User: The target is 2-amino-4-hydroxy-6-hydroxymethyldihydropteridine pyrophosphokinase from Bacteroidales.

Target sequence: MKYYLNIGTNLGDRHSNLMRAIALLSAGTGGCQVSSIVQSRAWGFDSPHDFLNVGVALTTSKTARQVLDWIHGIEAQLGSPCHRDAAGHYIDRLVDIDIVYIEQDTATHGRHSRWQQVTIDEPGLTVPHPHLMERPFFLTPLRQLRPATFES

Starting nanobody, numbered sequentially: EVQLVESGGGLVQPGGSLRLSCAASGRTFNLPAMAWFRQAPGQEREFVAGIDLEEGSTLYADSVRGRFTNSRDNSKNTLYLQMNSLRAEDTAVYYCAAFTMERLRDTGIYVFTVYWGQGTLVTVSS

A model of the two together, with the target as the first chain:
Amino acid sequence: MKYYLNIGTNLGDRHSNLMRAIALLSAGTGGCQVSSIVQSRAWGFDSPHDFLNVGVALTTSKTARQVLDWIHGIEAQLGSPCHRDAAGHYIDRLVDIDIVYIEQDTATHGRHSRWQQVTIDEPGLTVPHPHLMERPFFLTPLRQLRPATFES
Amino acid sequence: EVQLVESGGGLVQPGGSLRLSCAASGRTFNLPAMAWFRQAPGQEREFVAGIDLEEGSTLYADSVRGRFTNSRDNSKNTLYLQMNSLRAEDTAVYYCAAFTMERLRDTGIYVFTVYWGQGTLVTVSS
Repeated sequence: MKYYLNIGTNLGDRHSNLMRAIALLSAGTGGCQVSSIVQSRAWGFDSPHDFLNVGVALTTSKTARQVLDWIHGIEAQLGSPCHRDAAGHYIDRLVDIDIVYIEQDTATHGRHSRWQQVTIDEPGLTVPHPHLMERPFFLTPLRQLRPATFES
Repeated sequence: EVQLVESGGGLVQPGGSLRLSCAASGRTFNLPAMAWFRQAPGQEREFVAGIDLEEGSTLYADSVRGRFTNSRDNSKNTLYLQMNSLRAEDTAVYYCAAFTMERLRDTGIYVFTVYWGQGTLVTVSS
């Protein structure tokens, strides 16, 4: 299936966080396509804590549940719960990775490609992402990656 | 295209040390990152250590942090993994990975591709 993910970060070295997440995703799939960076103001003003988001398109035979577990492992690796702030509290994840959209090519019999959107509604796993149409940082990267089945 | 050749694997006792090398050749200009992965029998390939080739920053899997050190020699396009305090659970085939990044013209999109070496076997046994 073709997965459309989104990586968000607003803590630490944000560009390094994005690059490391992309590298780990690429290693697990042999490669990926990455959108332009979208910057969102956290509180309506510029700050070093503004969110950066990118879209990532990749192809894998993993199920959506396996992809979810995989990206949770990447989040943990990049923002280990062993890291602490100055007050001794665990630091939250340095990146958030979301499954935003899924499509699959049904032309497995040597016919022309026929892409279909994949819909999932399971505990902890809703695809397309329930806030896709309300969040520009999900929607803009997805549109840039041009899924075959997504109309905007 | 990038070609990668790993070396330095072998048999070592628990508590011992090894230094792996990964020689990169071919299209090595502006590589954003290189990394080490490992695969034990019956397991998926897992991340070990990575390096950002532009900034030089490193990332380690929790299982190797403090024992393994990733480094490079730019004059030889070579990535090293210094492995200290080796344990039986470190037994695996170690793979070098290199990442390329290519901008698709007029789209703002980047294509990332990963290249793998052949692997080098590390066995930790008493």

Every structure and binding effect here is a computer model's prediction, not a measurement.

Is the target predicted to be bound less tightly with valine in place of Phe99 and tyrosine in place of Gly108?

Reply: In the binder's CDR3, Phe99 rests against target Ala23, Ser26 and Ala27, while Gly108's backbone hydrogen-bonds to target Ser36. Yes, binding is predicted to be less tight, so the starting design remains the parent sequence. Val99 only grazes Ala23, while Tyr108 bonds to Ser36 backbone to backbone. Lost aromatic packing may outweigh new contacts elsewhere, though neither substitution is isolated here.

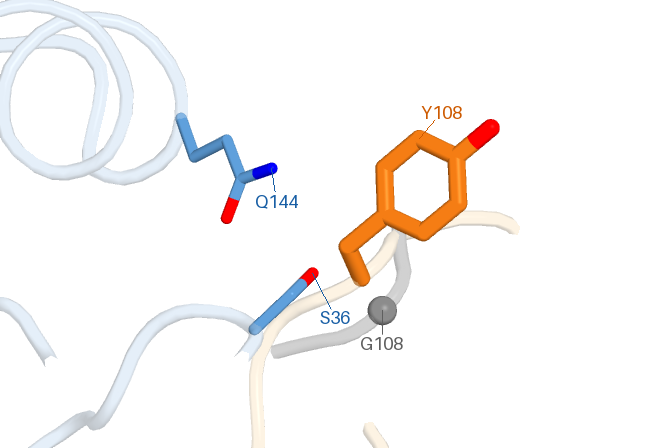
Tyrosine in place of Gly108 near target Ser36 and Gln144, with the old residue gray, the new one orange and target residues blue. Here and below, any dashes link polar atoms that lie close in one sampled model; the text goes by what most predictions agree on, which may be fewer bonds.

User: Good or bad for binding: phenylalanine in place of Ile109?

Reply: Ile109, in CDR3, lies against target Gln144 and Leu145. Very bad, by prediction, and the parent sequence stays. The binder can no longer be placed reliably, so its new contacts are unknown. Possibly a rigid ring cannot fit where the branched side chain does.

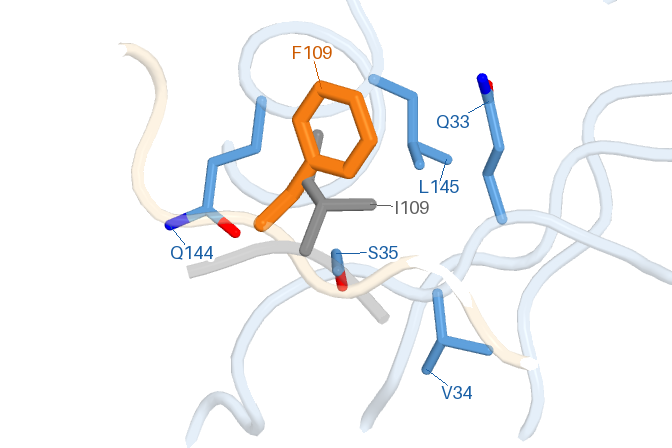
Phenylalanine in place of Ile109, with target Gln33, Val34, Ser35, Gln144 and Leu145.

User: Is it true that isoleucine in place of Leu31 would leave binding unaffected?

Reply: Leu31, in CDR1, has no consistent contact with the target. Yes, predicted binding is essentially unaffected, and leucine stays. Isoleucine finds no partner either, which probably explains the tolerance. Neighboring Pro32 gains contact with target Met19, without evident benefit.

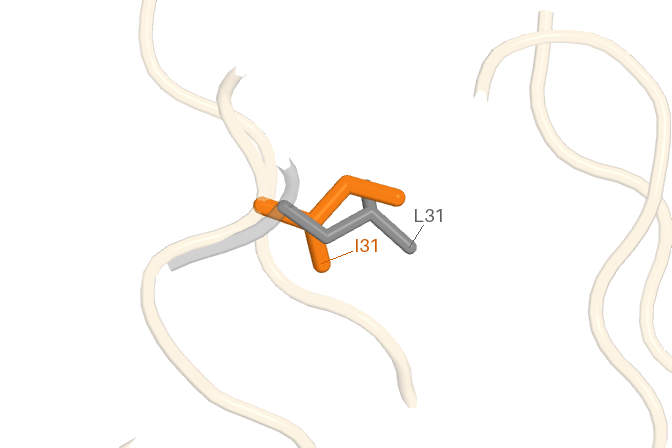
Isoleucine in place of Leu31, with no target residue close enough to draw.

User: What happens to binding when the binder carries proline in place of Val114?

Reply: Val114, in CDR3, touches target Ser26, Ala27 and Gly30 and shares a backbone hydrogen bond with Gly30. Binding is predicted to improve, and this variant becomes the parent sequence. Proline, which has no backbone NH, keeps the packing but loses the hydrogen bond, and binder Pro32 again meets target Met19. The ring at 114 may hold the loop in a shape that suits these small target residues.

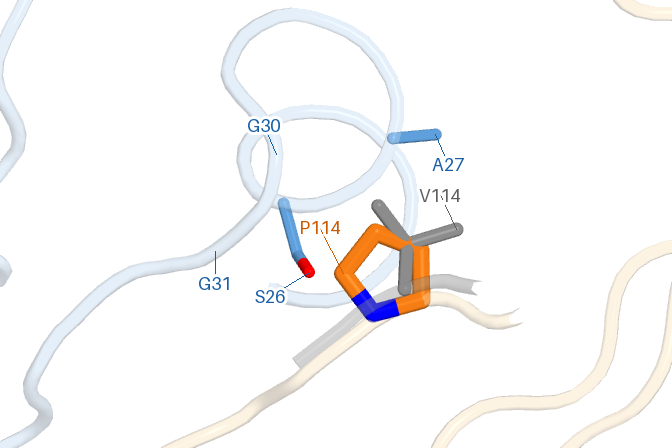
Proline in place of Val114, with target Ser26, Ala27, Gly30 and Gly31.

User: I'm deciding whether to order the variant with tyrosine in place of Gly108 and isoleucine in place of Val111. Is it expected to bind better or worse than the parent sequence?

Reply: In CDR3, Gly108 hydrogen-bonds to target Ser36, and Val111 brushes target Cys32 and Gln33. Neither: predicted binding is about the same, so the pair is not kept. Tyr108 trades the hydrogen bond for packing against target Gln144, and Ile111 settles against Gln33. These changes may offset each other.

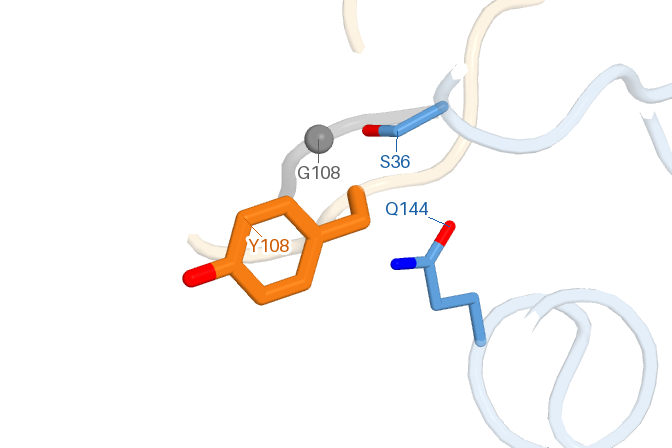
Tyrosine in place of Gly108, with target Ser36 and Gln144.

User: Does phenylalanine in place of Ser57 compromise binding relative to the parent sequence?

Reply: Ser57, in CDR2, hydrogen-bonds to target Arg20. Yes, it severely compromises predicted binding, so serine stays. The ring lies against Arg20, but the hydrogen bond is gone. This suggests that a small polar partner suits the charged arginine better than hydrophobic bulk at this position.

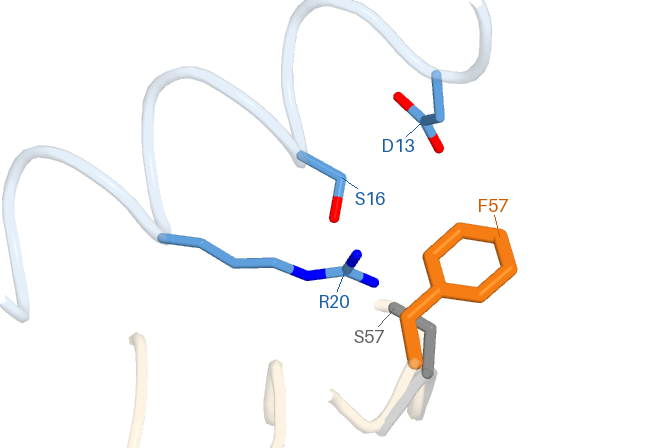
Phenylalanine in place of Ser57, with target Asp13, Ser16 and Arg20.

User: Is the target expected to be bound less tightly with leucine in place of Phe99 and tryptophan in place of Phe112?

Reply: Phe99 now covers target Ala23 and Ala27. Phe112, also in CDR3, contacts target Met19, Ile22 and Val34, while its backbone bonds to target Ser26 and Cys32. Yes, far less tightly in the prediction, and both substitutions are dropped. The new residues keep those contacts and Trp112 adds Ala23, but binder Pro32, Leu59 and Pro114 lose target Met19, Arg20 and Ser26, respectively. Tryptophan's bulk may push the surfaces apart, though leucine could also contribute.

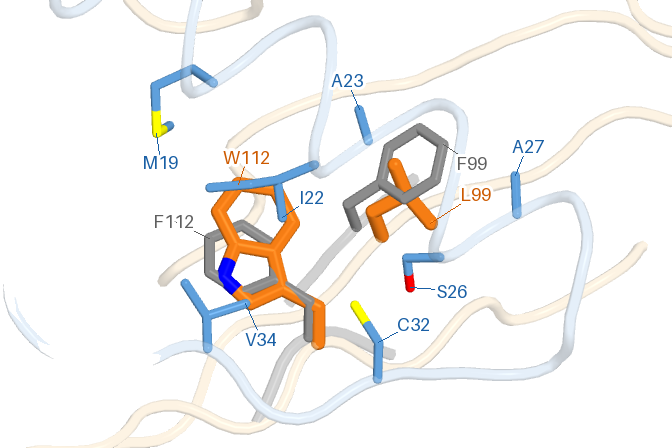
Tryptophan in place of Phe112 and leucine in place of Phe99, with target residues including Met19, Ile22, Ala23 and Ala27.

User: Good or bad for binding: tyrosine in place of Phe99?

Reply: The Phe99 ring sits on Ala23 and Ala27 of a target helix. Bad, by a large predicted margin, so phenylalanine stays. Tyrosine retains that packing, adds target Ser26 and hydrogen-bonds to the Ala23 backbone. These contacts do not explain the drop, although burying a hydroxyl against a nonpolar patch may be costly.

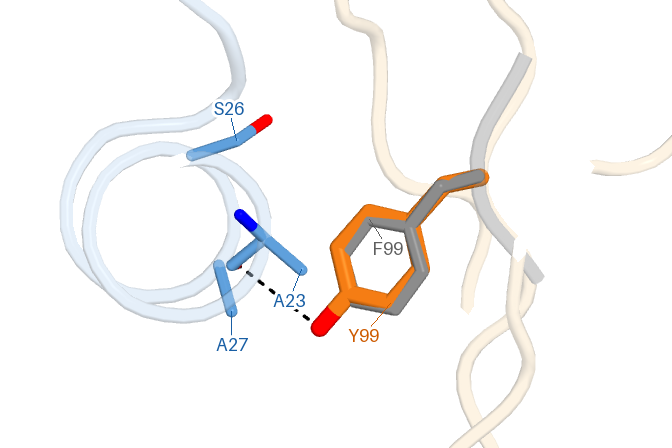
Tyrosine in place of Phe99, with target Ala23, Ser26 and Ala27.

User: Is it true that phenylalanine in place of Tyr110 would leave binding unaffected?

Reply: Tyr110, in CDR3, pairs its backbone with that of Val34 in a target strand. Yes, modelled binding is essentially unaffected, and tyrosine stays. Phenylalanine makes the same hydrogen bond, so the hydroxyl appears dispensable.

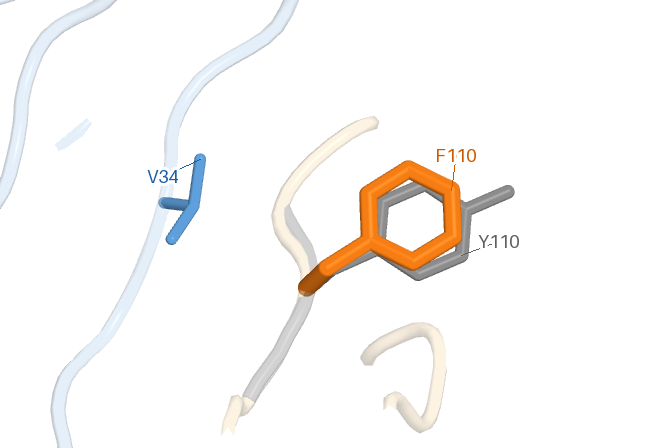
Phenylalanine in place of Tyr110, with target Val34.

User: What happens to binding when the binder carries glutamine in place of Pro32?

Reply: Pro32, in CDR1, leans on target Met19. Binding is expected to stay level, and the parent sequence is unchanged. Glutamine only skims Met19, suggesting that this contact contributes little.

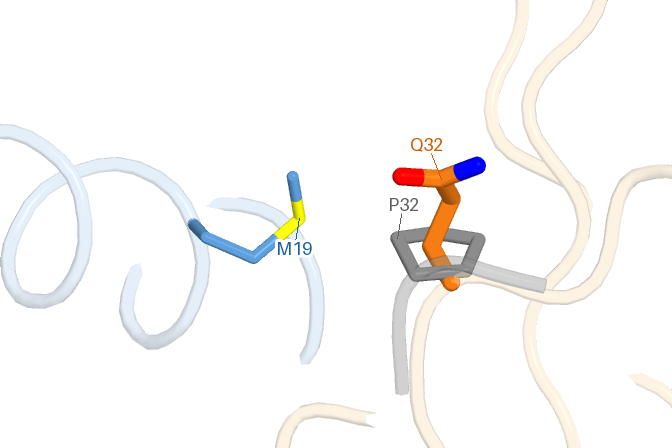
Glutamine in place of Pro32, with target Met19.

User: I'm considering ordering the variant with proline in place of Leu59. Is it predicted to bind better or worse than the parent sequence?

Reply: Leu59, in CDR2, lies against target Arg20. Worse; predicted binding drops sharply, so leucine stays. Proline still touches Arg20, but binder Ser57 loses its hydrogen bond to that arginine, Phe99 loses target Ala27, and framework contacts shift. Proline probably distorts the backbone here, disturbing the wider interface.

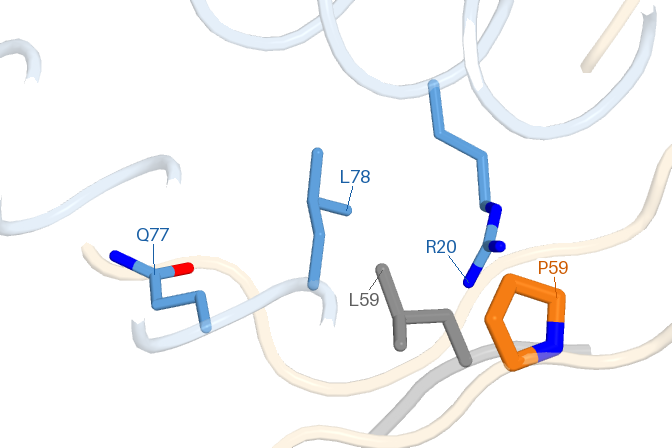
Proline in place of Leu59, with target Arg20, Gln77 and Leu78.

User: Does lysine in place of Tyr110 compromise binding relative to the parent sequence?

Reply: Tyr110 holds target Val34 through its backbone. No, the variant is predicted to match the parent sequence, which stays. Lysine preserves the hydrogen bond, as phenylalanine does, so the backbone seems to matter more here than the side chain.

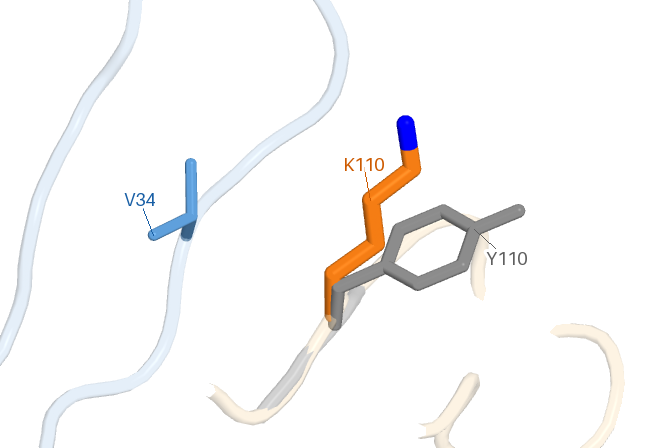
Lysine in place of Tyr110, with target Val34.

User: Is the target predicted to be bound less tightly with isoleucine in place of Pro114?

Reply: Pro114 nestles against target Ser26, Ala27 and Gly30. Yes, much less tightly by prediction, so proline stays. No dependable binding arrangement emerges, leaving the contacts unknown. Since valine and proline both fit, isoleucine may be too large for the space.

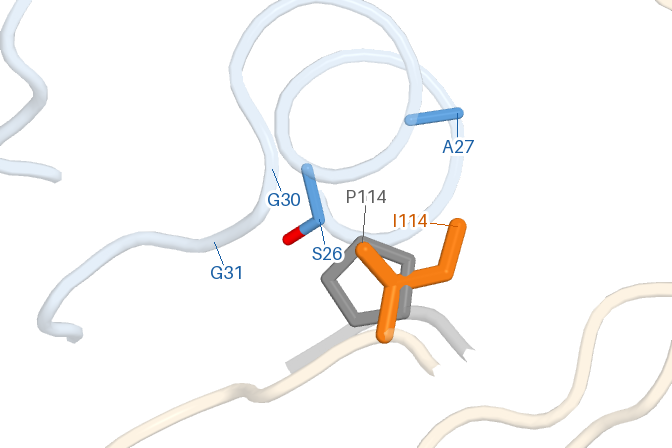
Isoleucine in place of Pro114, with target Ser26, Ala27, Gly30 and Gly31.

User: Good or bad for binding: glutamate in place of Asp52 and valine in place of Phe112?

Reply: Asp52, in CDR2, hydrogen-bonds to target Ser16. Phe112 contacts target Met19, Ile22 and Val34, with backbone bonds to Ser26 and Cys32. Good, according to the prediction, and this variant becomes the parent sequence.

The longer Glu52 keeps Ser16 and adds a salt bridge to target Arg20. Val112 retains the backbone bonds and sits against Ile22 and Ser26, while binder Met101 now reaches Met19. The charge pairing, an easier fit at 112, or both could explain the gain.

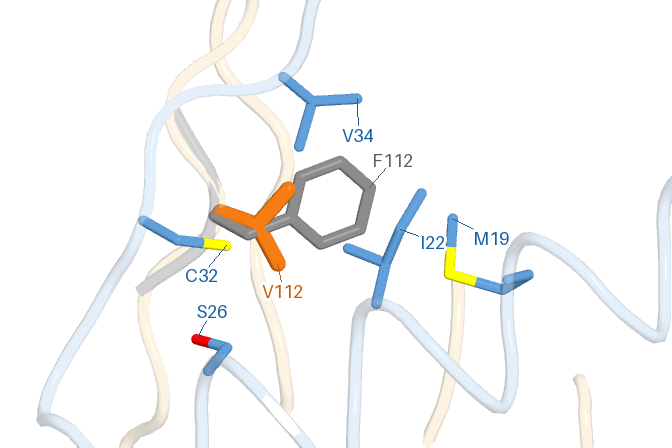
Valine in place of Phe112, with target Met19, Ile22, Ser26, Cys32 and Val34.

User: Is it true that leucine in place of Val112 and valine in place of Thr113 would leave binding unaffected?

Reply: Val112 rests on target Ile22 and Ser26, and its CDR3 neighbor Thr113 lightly touches target Ser26 and Gly31. No, binding is predicted to drop, and neither substitution is kept. Leu112 retains Ile22 and the backbone bonds but loses the packing against Ser26, while Val113 makes only glancing contacts. A poorer fit at 112 or the loss of threonine's hydroxyl may be responsible.

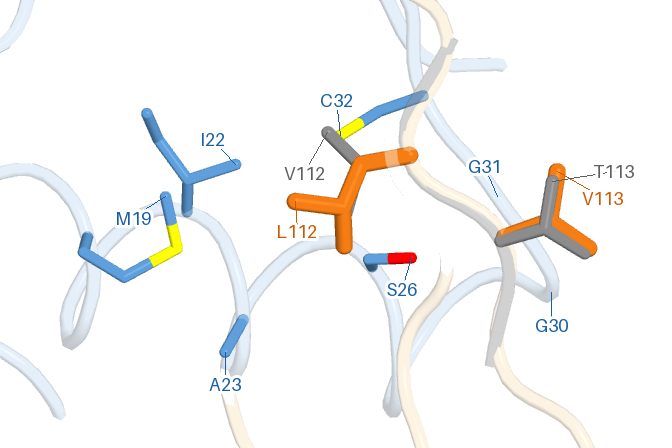
Leucine in place of Val112 and valine in place of Thr113, with target residues including Ile22, Ser26, Gly31 and Cys32.

User: Which design is best overall, and what does this target want from a binder?

Reply: The best carries glutamate in place of Asp52, valine in place of Phe112 and proline in place of Val114. Its interface is confidently modelled, and its predicted binding is far better than the starting design's.

Final sequence: EVQLVESGGGLVQPGGSLRLSCAASGRTFNLPAMAWFRQAPGQEREFVAGIELEEGSTLYADSVRGRFTNSRDNSKNTLYLQMNSLRAEDTAVYYCAAFTMERLRDTGIYVVTPYWGQGTLVTVSS

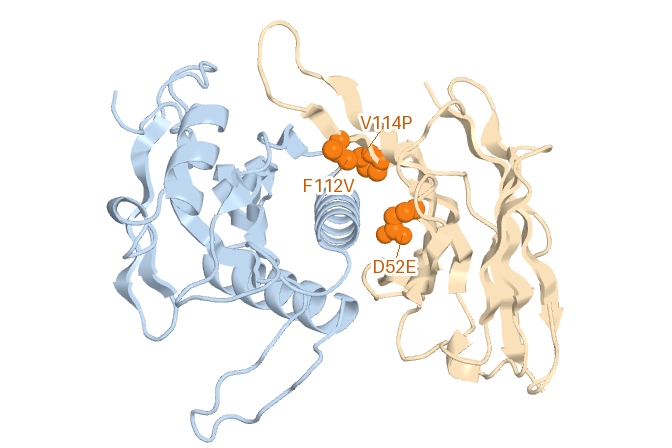
The final complex, with the target pale blue, the binder pale orange and side chains that differ from the start as orange spheres.

The predictions favor close nonpolar packing along the target helix from Met19 to Ala27, with phenylalanine at binder position 99, proline at 114 and, in combination with Glu52, a compact valine at 112. Around target Ser16 and Arg20, they favor that glutamate alongside a small hydrogen-bonding serine at 57 and leucine at 59.

The binder's backbone at 108, 110 and 112 holds target Ser36, Val34 and Cys32, while aliphatic Ile109 meets target Gln144 and Leu145. Framework Phe37, Phe47 and Trp116 add packing, and binder Glu44 pairs with target Lys62, though no variant tests these. Binder positions 31, 32 and 110 tolerate the substitutions tried.

The predictions disfavor phenylalanine at 57 or 109, tyrosine at 99, proline at 59 and isoleucine at 114. Paired substitutions also cast doubt on shrinking 99 or enlarging 112.